Interviewer: The target is a nuclear transport factor 2 family protein from an unclassified Actinomadura: MTSPVLTDQNRLLVLEAVSRFGASDIAGFTELLGEDFVSHNPRVAHDPATQSGRQAFADFLSGPGSAHLRDATVAAKHVLADDALVAVHTHVATPQGDLATVDLFRLDAGKIVEHWDVVQPVPEQVLHPHGMF

The starting nanobody, numbered sequentially rather than by an antibody scheme, is: QVQLVESGGGLVQAGGSLRLSCAASGRAVSRITTGWFRQAPGKERDIVAAIFYGGGSTYYADSVKGRFTISRDNAKNTVYLQMNSLKPEDTAVYYCNALYIDDSSGRVVSSWGQGTQVTVSS

Predicted starting complex, target first:
């Protein structure tokens, strides 16, 4: 294979993670994370002295701070990748309102090892016909 | 080890249709994520569509939404890309990719097919 195989693998791996997240398959999602996974999401509680980052993130996804996401419809809109990072722009539709998110994931050796996100509410009034996606 | 064989490429006039096939062996298509990628001459390879492990949710690039449909047939262990309303800019080599967790390492790996040429004439 002469193409940028790693970038393509990383893109598809992150889309797989988004699909598992959207299906509320928390165990399957966390299977894709490295044990020492680090999230920069400020709502994820993690004491590295007592638990792995993977377990901390799994706890967050099962806990009350993420309850609104478990009934969400999740649709990836744009995906950008290089050989280490994938950014995915996602529409998250919840009963409490829609979110526009960008999640950035770092990949290493076939695992997701680091994560950042930004989250913006989709308002009821968008002042143009283009939408947010 | 998963092995993939693409077929169904060819020459078609703009507005026409083709169906690409990706026949898999070594693992059930329901237990892998299958992606279709394409690469035009002088361009980077880009994702076109994917059908995911488990429940079969899908992803489509904006440039093909509403025109292309990815599906799988578990009995034939094959993933299809139905391409309708083809445009000259769809001309590319199309590659099938299988993404799965390697049993021995626990890490995600990919297998690629050899590619199949799609040419859309004006």
């Amino acid at each position: 294979m002469t193409s940028p195989v790693l970038t393509d693998q990383n893109r598809l791996l992150v889309l797989e993670a988004v699909s598992r997240f959207g299906a509320s398959d928390i165990a399957g999602f966390t299977e894709l994370l490295g044990e020492d996974f680090v999230s920069h999401n400020p709502r994820v509680a993690h004491d590295p002295a007592t638990q792995s980052g993977r377990q901390a993130f799994a706890d967050f996804l099962s806990g009350p701070g993420s309850a609104h996401l478990r009934d969400a419809t999740v649709a990836a809109k744009h995906v950008l990748a290089d050989d280490a990072l994938v950014a995915v722009h996602t529409h998250v539709a919840t009963p409490q309102g829609d979110l526009a998110t960008v999640d950035l994931f770092r990949l290493d050796a076939g695992k997701i090892v680091e994560h950042w996100d930004v989250v913006q509410p989709v308002p009821e009034q968008v002042l143009h016909p283009h939408g947010m996606f | 080890q998963v092995q993939l064989v693409e077929s169904g490429g060819g020459l078609v006039q703009a507005g026409g249709s083709l169906r690409l096939s990706c026949a898999a062996s070594g693992r059930a298509v329901s237990r892998i994520t299958t992606g279709w990628f394409r690469q035009a001459p002088g361009k980077e390879r880009d994702i076109v569509a994917a059908i995911f492990y488990g429940g079969g949710s899908t992803y489509y690039a904006d440039s093909v939404k509403g025109r292309f449909t990815i599906s799988r047939d578990n009995a034939k262990n094959t993933v299809y890309l139905q391409m309708n309303s083809l445009k000259p800019e769809d001309t590319a080599v199309y590659y099938c990719n299988a993404l799965y967790i390697d049993d021995s390492s626990g890490r995600v790996v990919s297998s690629w097919g050899q590619g199949t040429q799609v040419t859309v004439s004006s």

Designer: All structures here, and all judgments of whether binding strengthens, weakens or holds, are computed rather than measured.

Interviewer: What does the first trial, T33V/Y59R, do?

Designer: It ranks far lower than the start, which remains the reference. Originally, T33 in CDR1 touches target L12 and hydrogen bonds to target E16, while Y59 in CDR2 rests against target L15, A76 and V79. Valine cannot make that side-chain bond, and arginine brings a charge to a nonpolar patch. Either could matter, but the variant cannot be placed reliably on the target.

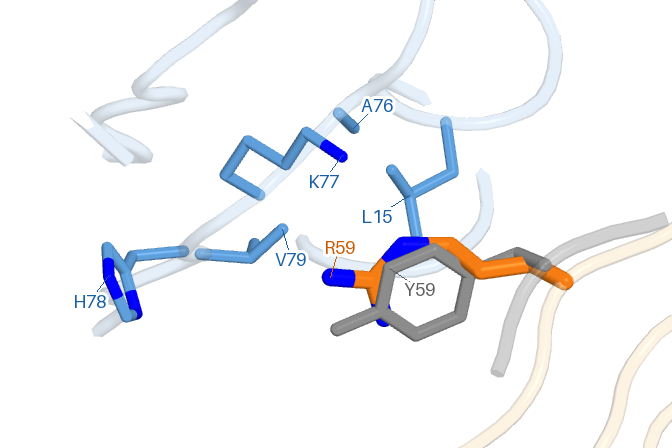
Y59R is shown with target L15, A76, K77, H78 and V79, with the old side chain gray, the new one orange and target residues blue. Each close-up shows one of several predicted models, with close polar atoms joined by dashes; only those that persist from model to model count as bonds in the text.

Interviewer: How does G35S/Y53E fare?

Designer: It underperforms badly in silico and is dropped. In the reference, G35 in CDR1 grazes target L12, and Y53 in CDR2 lies against target R20. Glutamate might seem a natural partner for arginine, yet no dependable binding arrangement emerges. Losing the ring or crowding position 35 could be responsible.

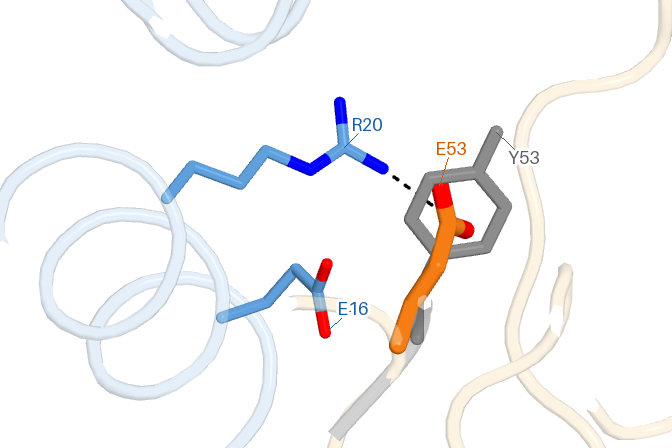
Y53E is shown with target E16 and R20.

Interviewer: What about D103S, in CDR3?

Designer: Predicted affinity increases, making this the reference. Neither aspartate nor serine keeps a steady contact with the target, so contacts don't explain the gain. Removing a negative charge may help indirectly.

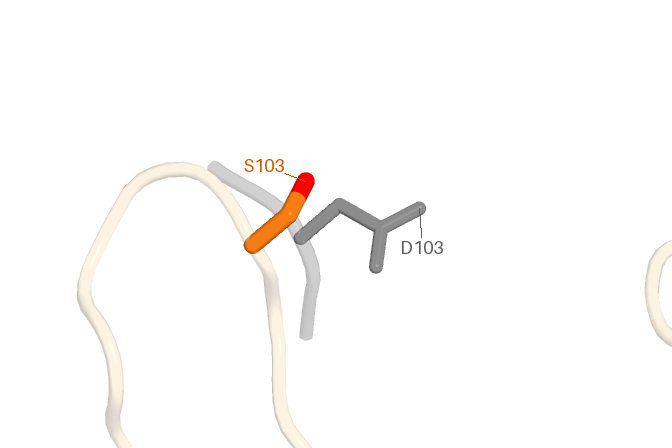
D103S is shown with no target residue near enough to draw.

Interviewer: And adding F52L/V108A?

Designer: The pair is computed to be favorable and is carried forward. In CDR2, L52 keeps phenylalanine's contacts with target L15 and S19 but not E16. In CDR3, A108 does what valine did, touching target L13 and G110 and hydrogen bonding through its backbone to target Q9 and G110. Elsewhere, binder Y53 gains a backbone hydrogen bond to target E16, and binder R45 loses its salt bridge to target D8. Smaller side chains may fit more comfortably, though neither substitution can be credited alone.

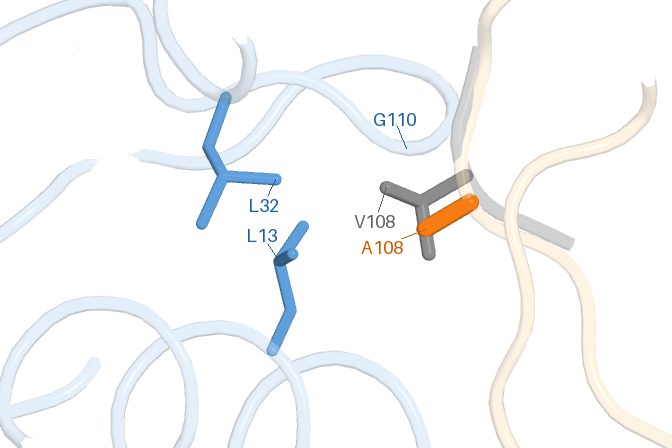
V108A is shown with target L13, L32 and G110.

Interviewer: What happens with R107W?

Designer: The modelled interface deteriorates, so arginine stays. This CDR3 residue hydrogen bonds to the backbone of target D108 and A109 and lies along target A109, G110 and K111. Tryptophan keeps only the A109 contact. Arginine's flexible reach and multiple hydrogen bond donors probably suit that backbone better than a rigid ring.

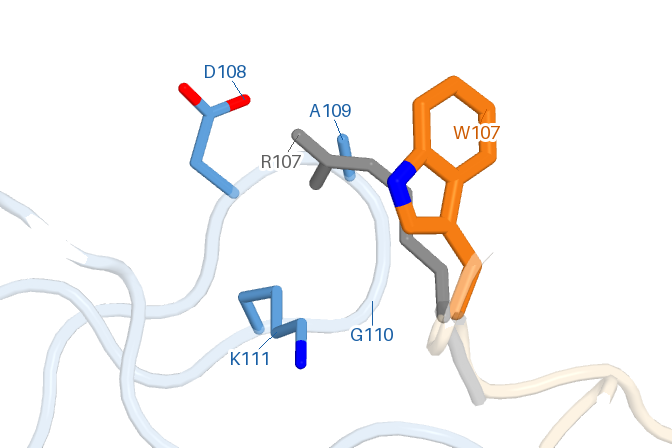
R107W is shown with target D108, A109, G110 and K111.

Interviewer: And V109G, in the same loop?

Designer: It ranks lower and is set aside. Both valine and glycine only brush target Q9, so the contacts offer no explanation. Glycine may loosen the backbone between binder A108 and S110, making them harder to position.

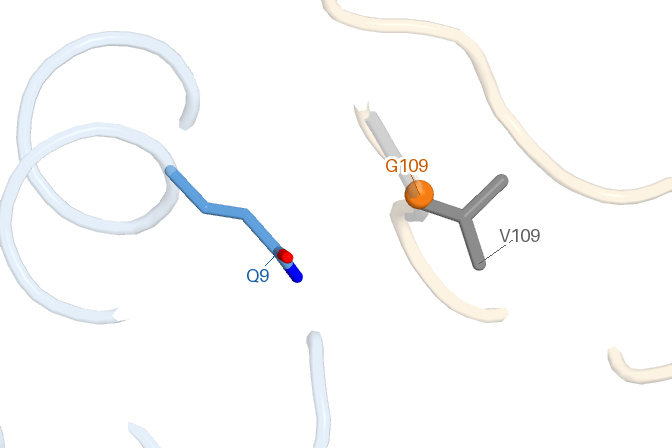
V109G is shown with target Q9.

Interviewer: How does D102S compare?

Designer: It outperforms the reference in silico and replaces it. This CDR3 position has no lasting target contact before or after. Binder L52 loses contact with target S19, and binder Y53 loses its backbone bond to target E16, which hardly explains a gain. As at position 103, shedding negative charge may ease the approach to a site with several acidic residues.

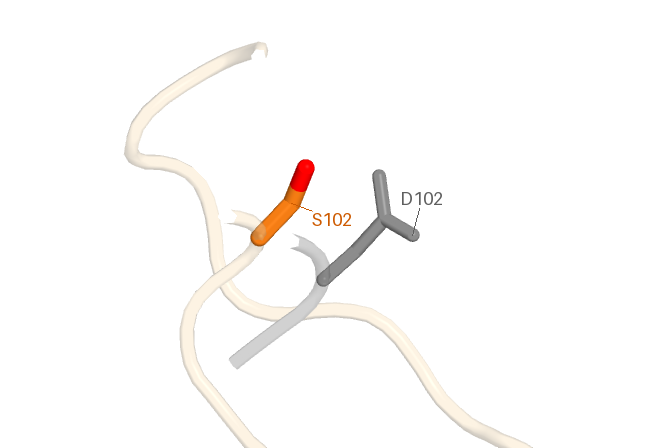
D102S is shown with no target residue within drawing range.

Interviewer: What comes of Y59T?

Designer: Predicted affinity decreases sharply, and tyrosine is retained. In the current reference, binder Y59 hydrogen bonds to target R11 and leans on both R11 and L15. Threonine scarcely reaches L15. New contacts from binder F37 to target L12 and from binder Y53's backbone to target E16 don't compensate. The long aromatic side chain seems necessary to span the gap to this helix.

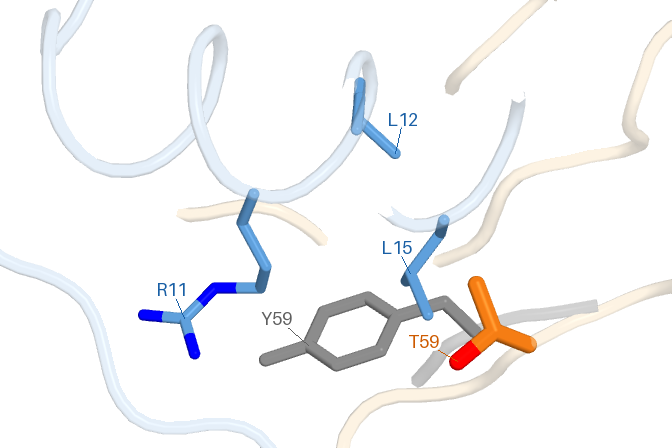
Y59T is shown with target R11, L12 and L15.

Interviewer: And S57K, also in CDR2?

Designer: It is computed to be unfavorable, so the reference stands. Lysine makes fuller contact with target S19 than serine does, as does binder L52 in this variant. The binder's framework contacts also change: F37 meets target L12, and D46 trades proximity to target D8 for a salt bridge with target R11, while E44 and R45 lose target P4 and V5. Those losses, or the cost of confining a long charged chain, may outweigh the gains.

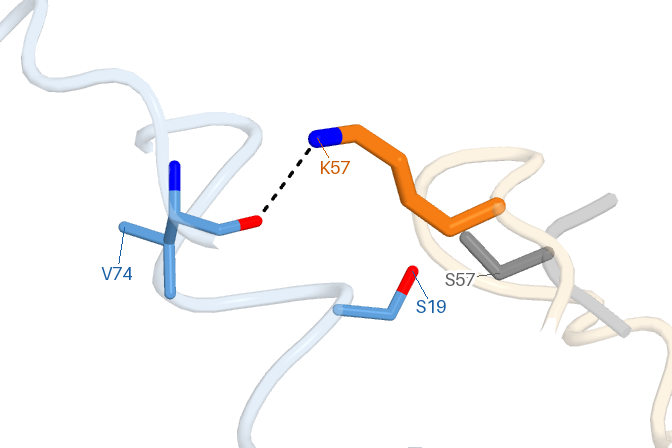
S57K is shown with target S19 and V74.

Interviewer: What does Y53R/G106P do?

Designer: It underperforms in silico and isn't kept. Binder Y53 rests against target E16 and R20. Arginine adds salt bridges to target E16 and D25 and a backbone bond to E16, but puts its positive charge beside R20. In CDR3, proline preserves glycine's backbone bond to target K111, while binder T33 loses contact with target L12. Charge repulsion or proline's rigidity could outweigh the new bridges.

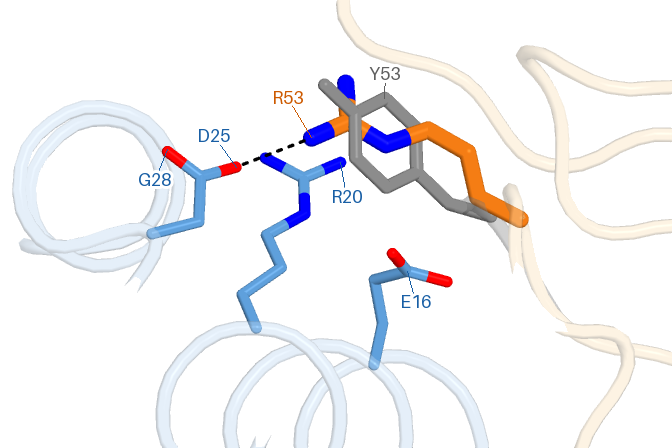
Y53R is shown with target E16, R20, D25 and G28.

Interviewer: And the combination Y53R/S57V/S110G?

Designer: The modelled interface deteriorates markedly, leaving the reference unchanged. Binder R53 again bridges to target E16 and D25 while sitting near target R20. V57, like serine, only skims target S19. In CDR3, glycine removes S110's hydrogen bond to target Q9. That loss and the added flexibility are plausible costs, but this trial doesn't separate the substitutions.

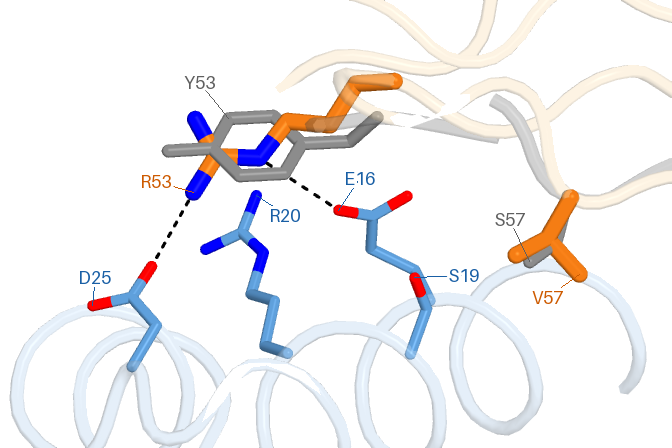
Y53R/S57V is shown with target E16, S19, R20 and D25.

Interviewer: Where does R107F land?

Designer: It ranks far lower, so R107 stays. Phenylalanine touches only target K111, giving up the contact with target A109 and the hydrogen bonds to the D108 and A109 backbone. The nanobody shifts, losing contact with target P4 and V5 and gaining contacts at target R11, E16 and S19. Both aromatic replacements lose those backbone bonds, which suggests that they help anchor CDR3.

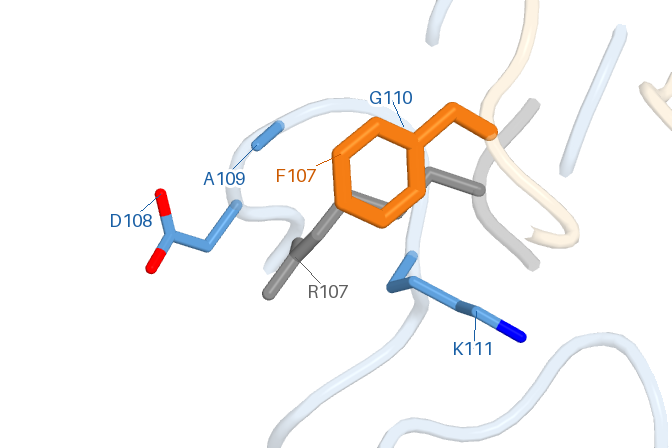
R107F is shown with target D108, A109, G110 and K111.

Interviewer: What about I101T/S103D/A108V?

Designer: Predicted affinity decreases steeply, and none is adopted. Binder I101 nestles against target E31 and L32, whereas threonine makes no steady contact. Position 103 still has no stable partner, and V108 keeps alanine's contacts with target L13 and G110. Binder T33 and L99 also lose packing against target L12 and L13, respectively. Losing isoleucine's nonpolar bulk may hurt, but the other two substitutions reverse changes from favorable trials and could contribute.

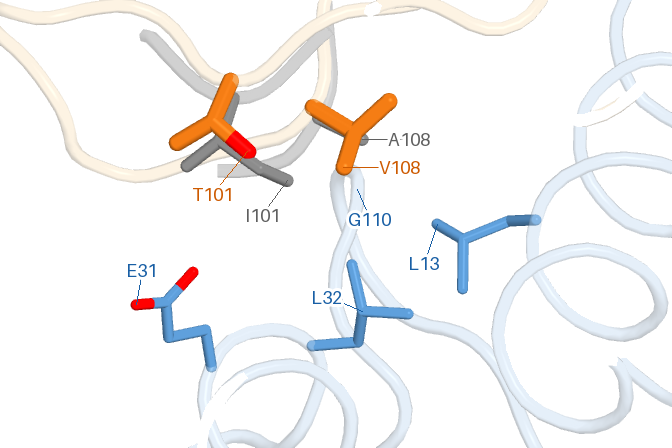
A108V/I101T is shown with target L13, E31, L32 and G110.

Interviewer: How does Y53S/S57N/L99Q fare?

Designer: The modelled interface improves, and this becomes the reference. Binder S53 replaces tyrosine's packing against target E16 and R20 with side-chain and backbone hydrogen bonds to E16. N57 hydrogen bonds to target S19, which serine hardly reached. In CDR3, Q99 exchanges leucine's contacts with target L12 and L13 for a hydrogen bond to the backbone of target Q9. Neutral polar groups seem to match this helix's polar sites, though the gain belongs to the set as a whole.

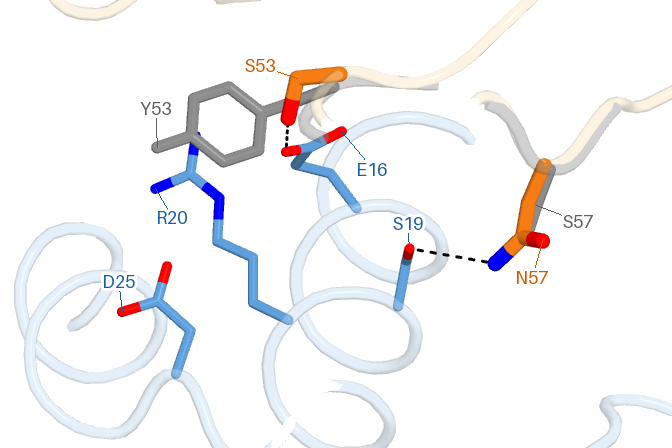
Y53S/S57N is shown with target E16, S19, R20 and D25.

Interviewer: What does S110L change?

Designer: Predicted affinity is about the same, and the reference keeps serine. Leucine lies against target Q9 instead of hydrogen bonding to it. Binder A108 gains a backbone bond to Q9, while binder Q99 loses its own bond there and binder R45 loses contact with target V5. The exchanges appear to cancel.

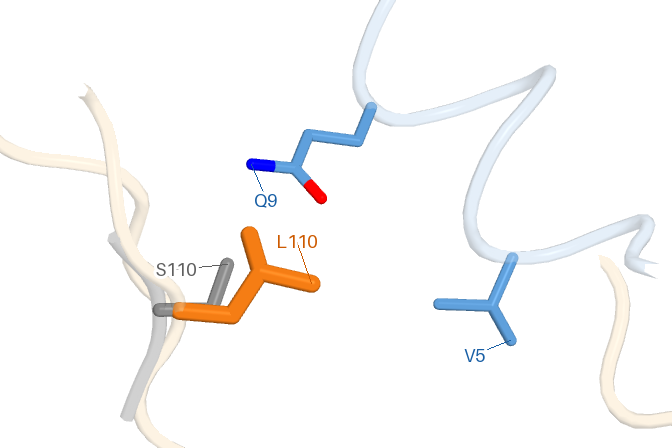
S110L is shown with target V5 and Q9.

Interviewer: And G106A?

Designer: It ranks roughly level, so glycine stays. Both residues hydrogen bond to target K111 through the binder's backbone, which probably explains why an added methyl group matters little.

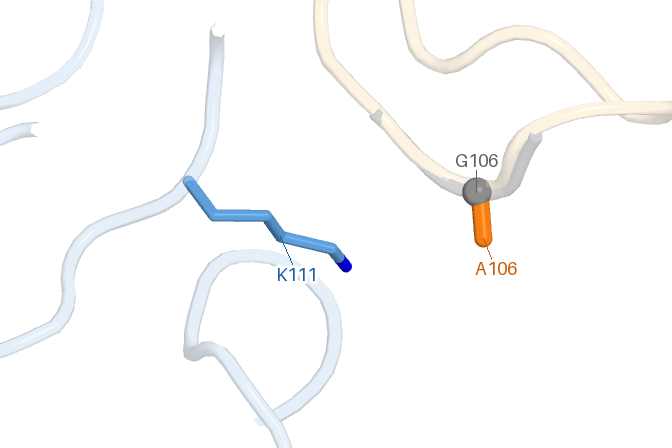
G106A is shown with target K111.

Interviewer: Which design is best overall?

Designer: The one carrying F52L/Y53S/S57N/L99Q/D102S/D103S/V108A. It ranks far higher than the start, and its interface is predicted with confidence. Its sequence is: QVQLVESGGGLVQAGGSLRLSCAASGRAVSRITTGWFRQAPGKERDIVAAILSGGGNTYYADSVKGRFTISRDNAKNTVYLQMNSLKPEDTAVYYCNAQYISSSSGRAVSSWGQGTQVTVSS

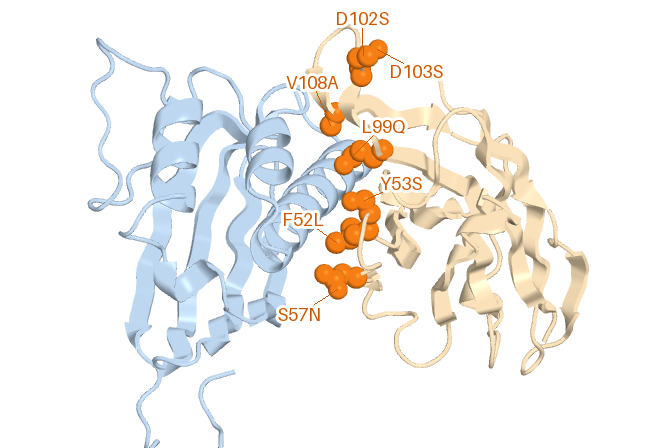
The final complex is shown with the target pale blue, the binder pale orange and side chains that differ from the start as orange spheres.

Interviewer: So what does this target want from a binder?

Designer: Along the target helix running through D8 to R20, the predictions favor nonpolar contact at L12 and L15, bordered by hydrogen bonds. Binder T33, I47, A50, L52 and Y59 supply the packing, with the clearest evidence for tyrosine at 59. Neutral polar side chains supply the bonds: binder T33 and S53 to target E16, N57 to target S19, and Q99 and S110 to target Q9.

At the target's D108 to K111 segment, they favor binder R107 for bonding to the backbone, with a small A108 alongside and a nonpolar I101 reaching target E31 and L32. Serine is preferred over aspartate at binder positions 102 and 103, and alanine at 106 or leucine at 110 is tolerated. Support for the choices at 33, 52, 53, 99, 101 and 108, and for N57, comes only from combined substitutions.

The predictions argue against aromatic rings at binder position 107, threonine at 59, lysine at 57 and glycine at 109. Charged residues at 53 appear only in unfavorable combinations, even where they add salt bridges, so extra contacts alone do not promise higher predicted affinity.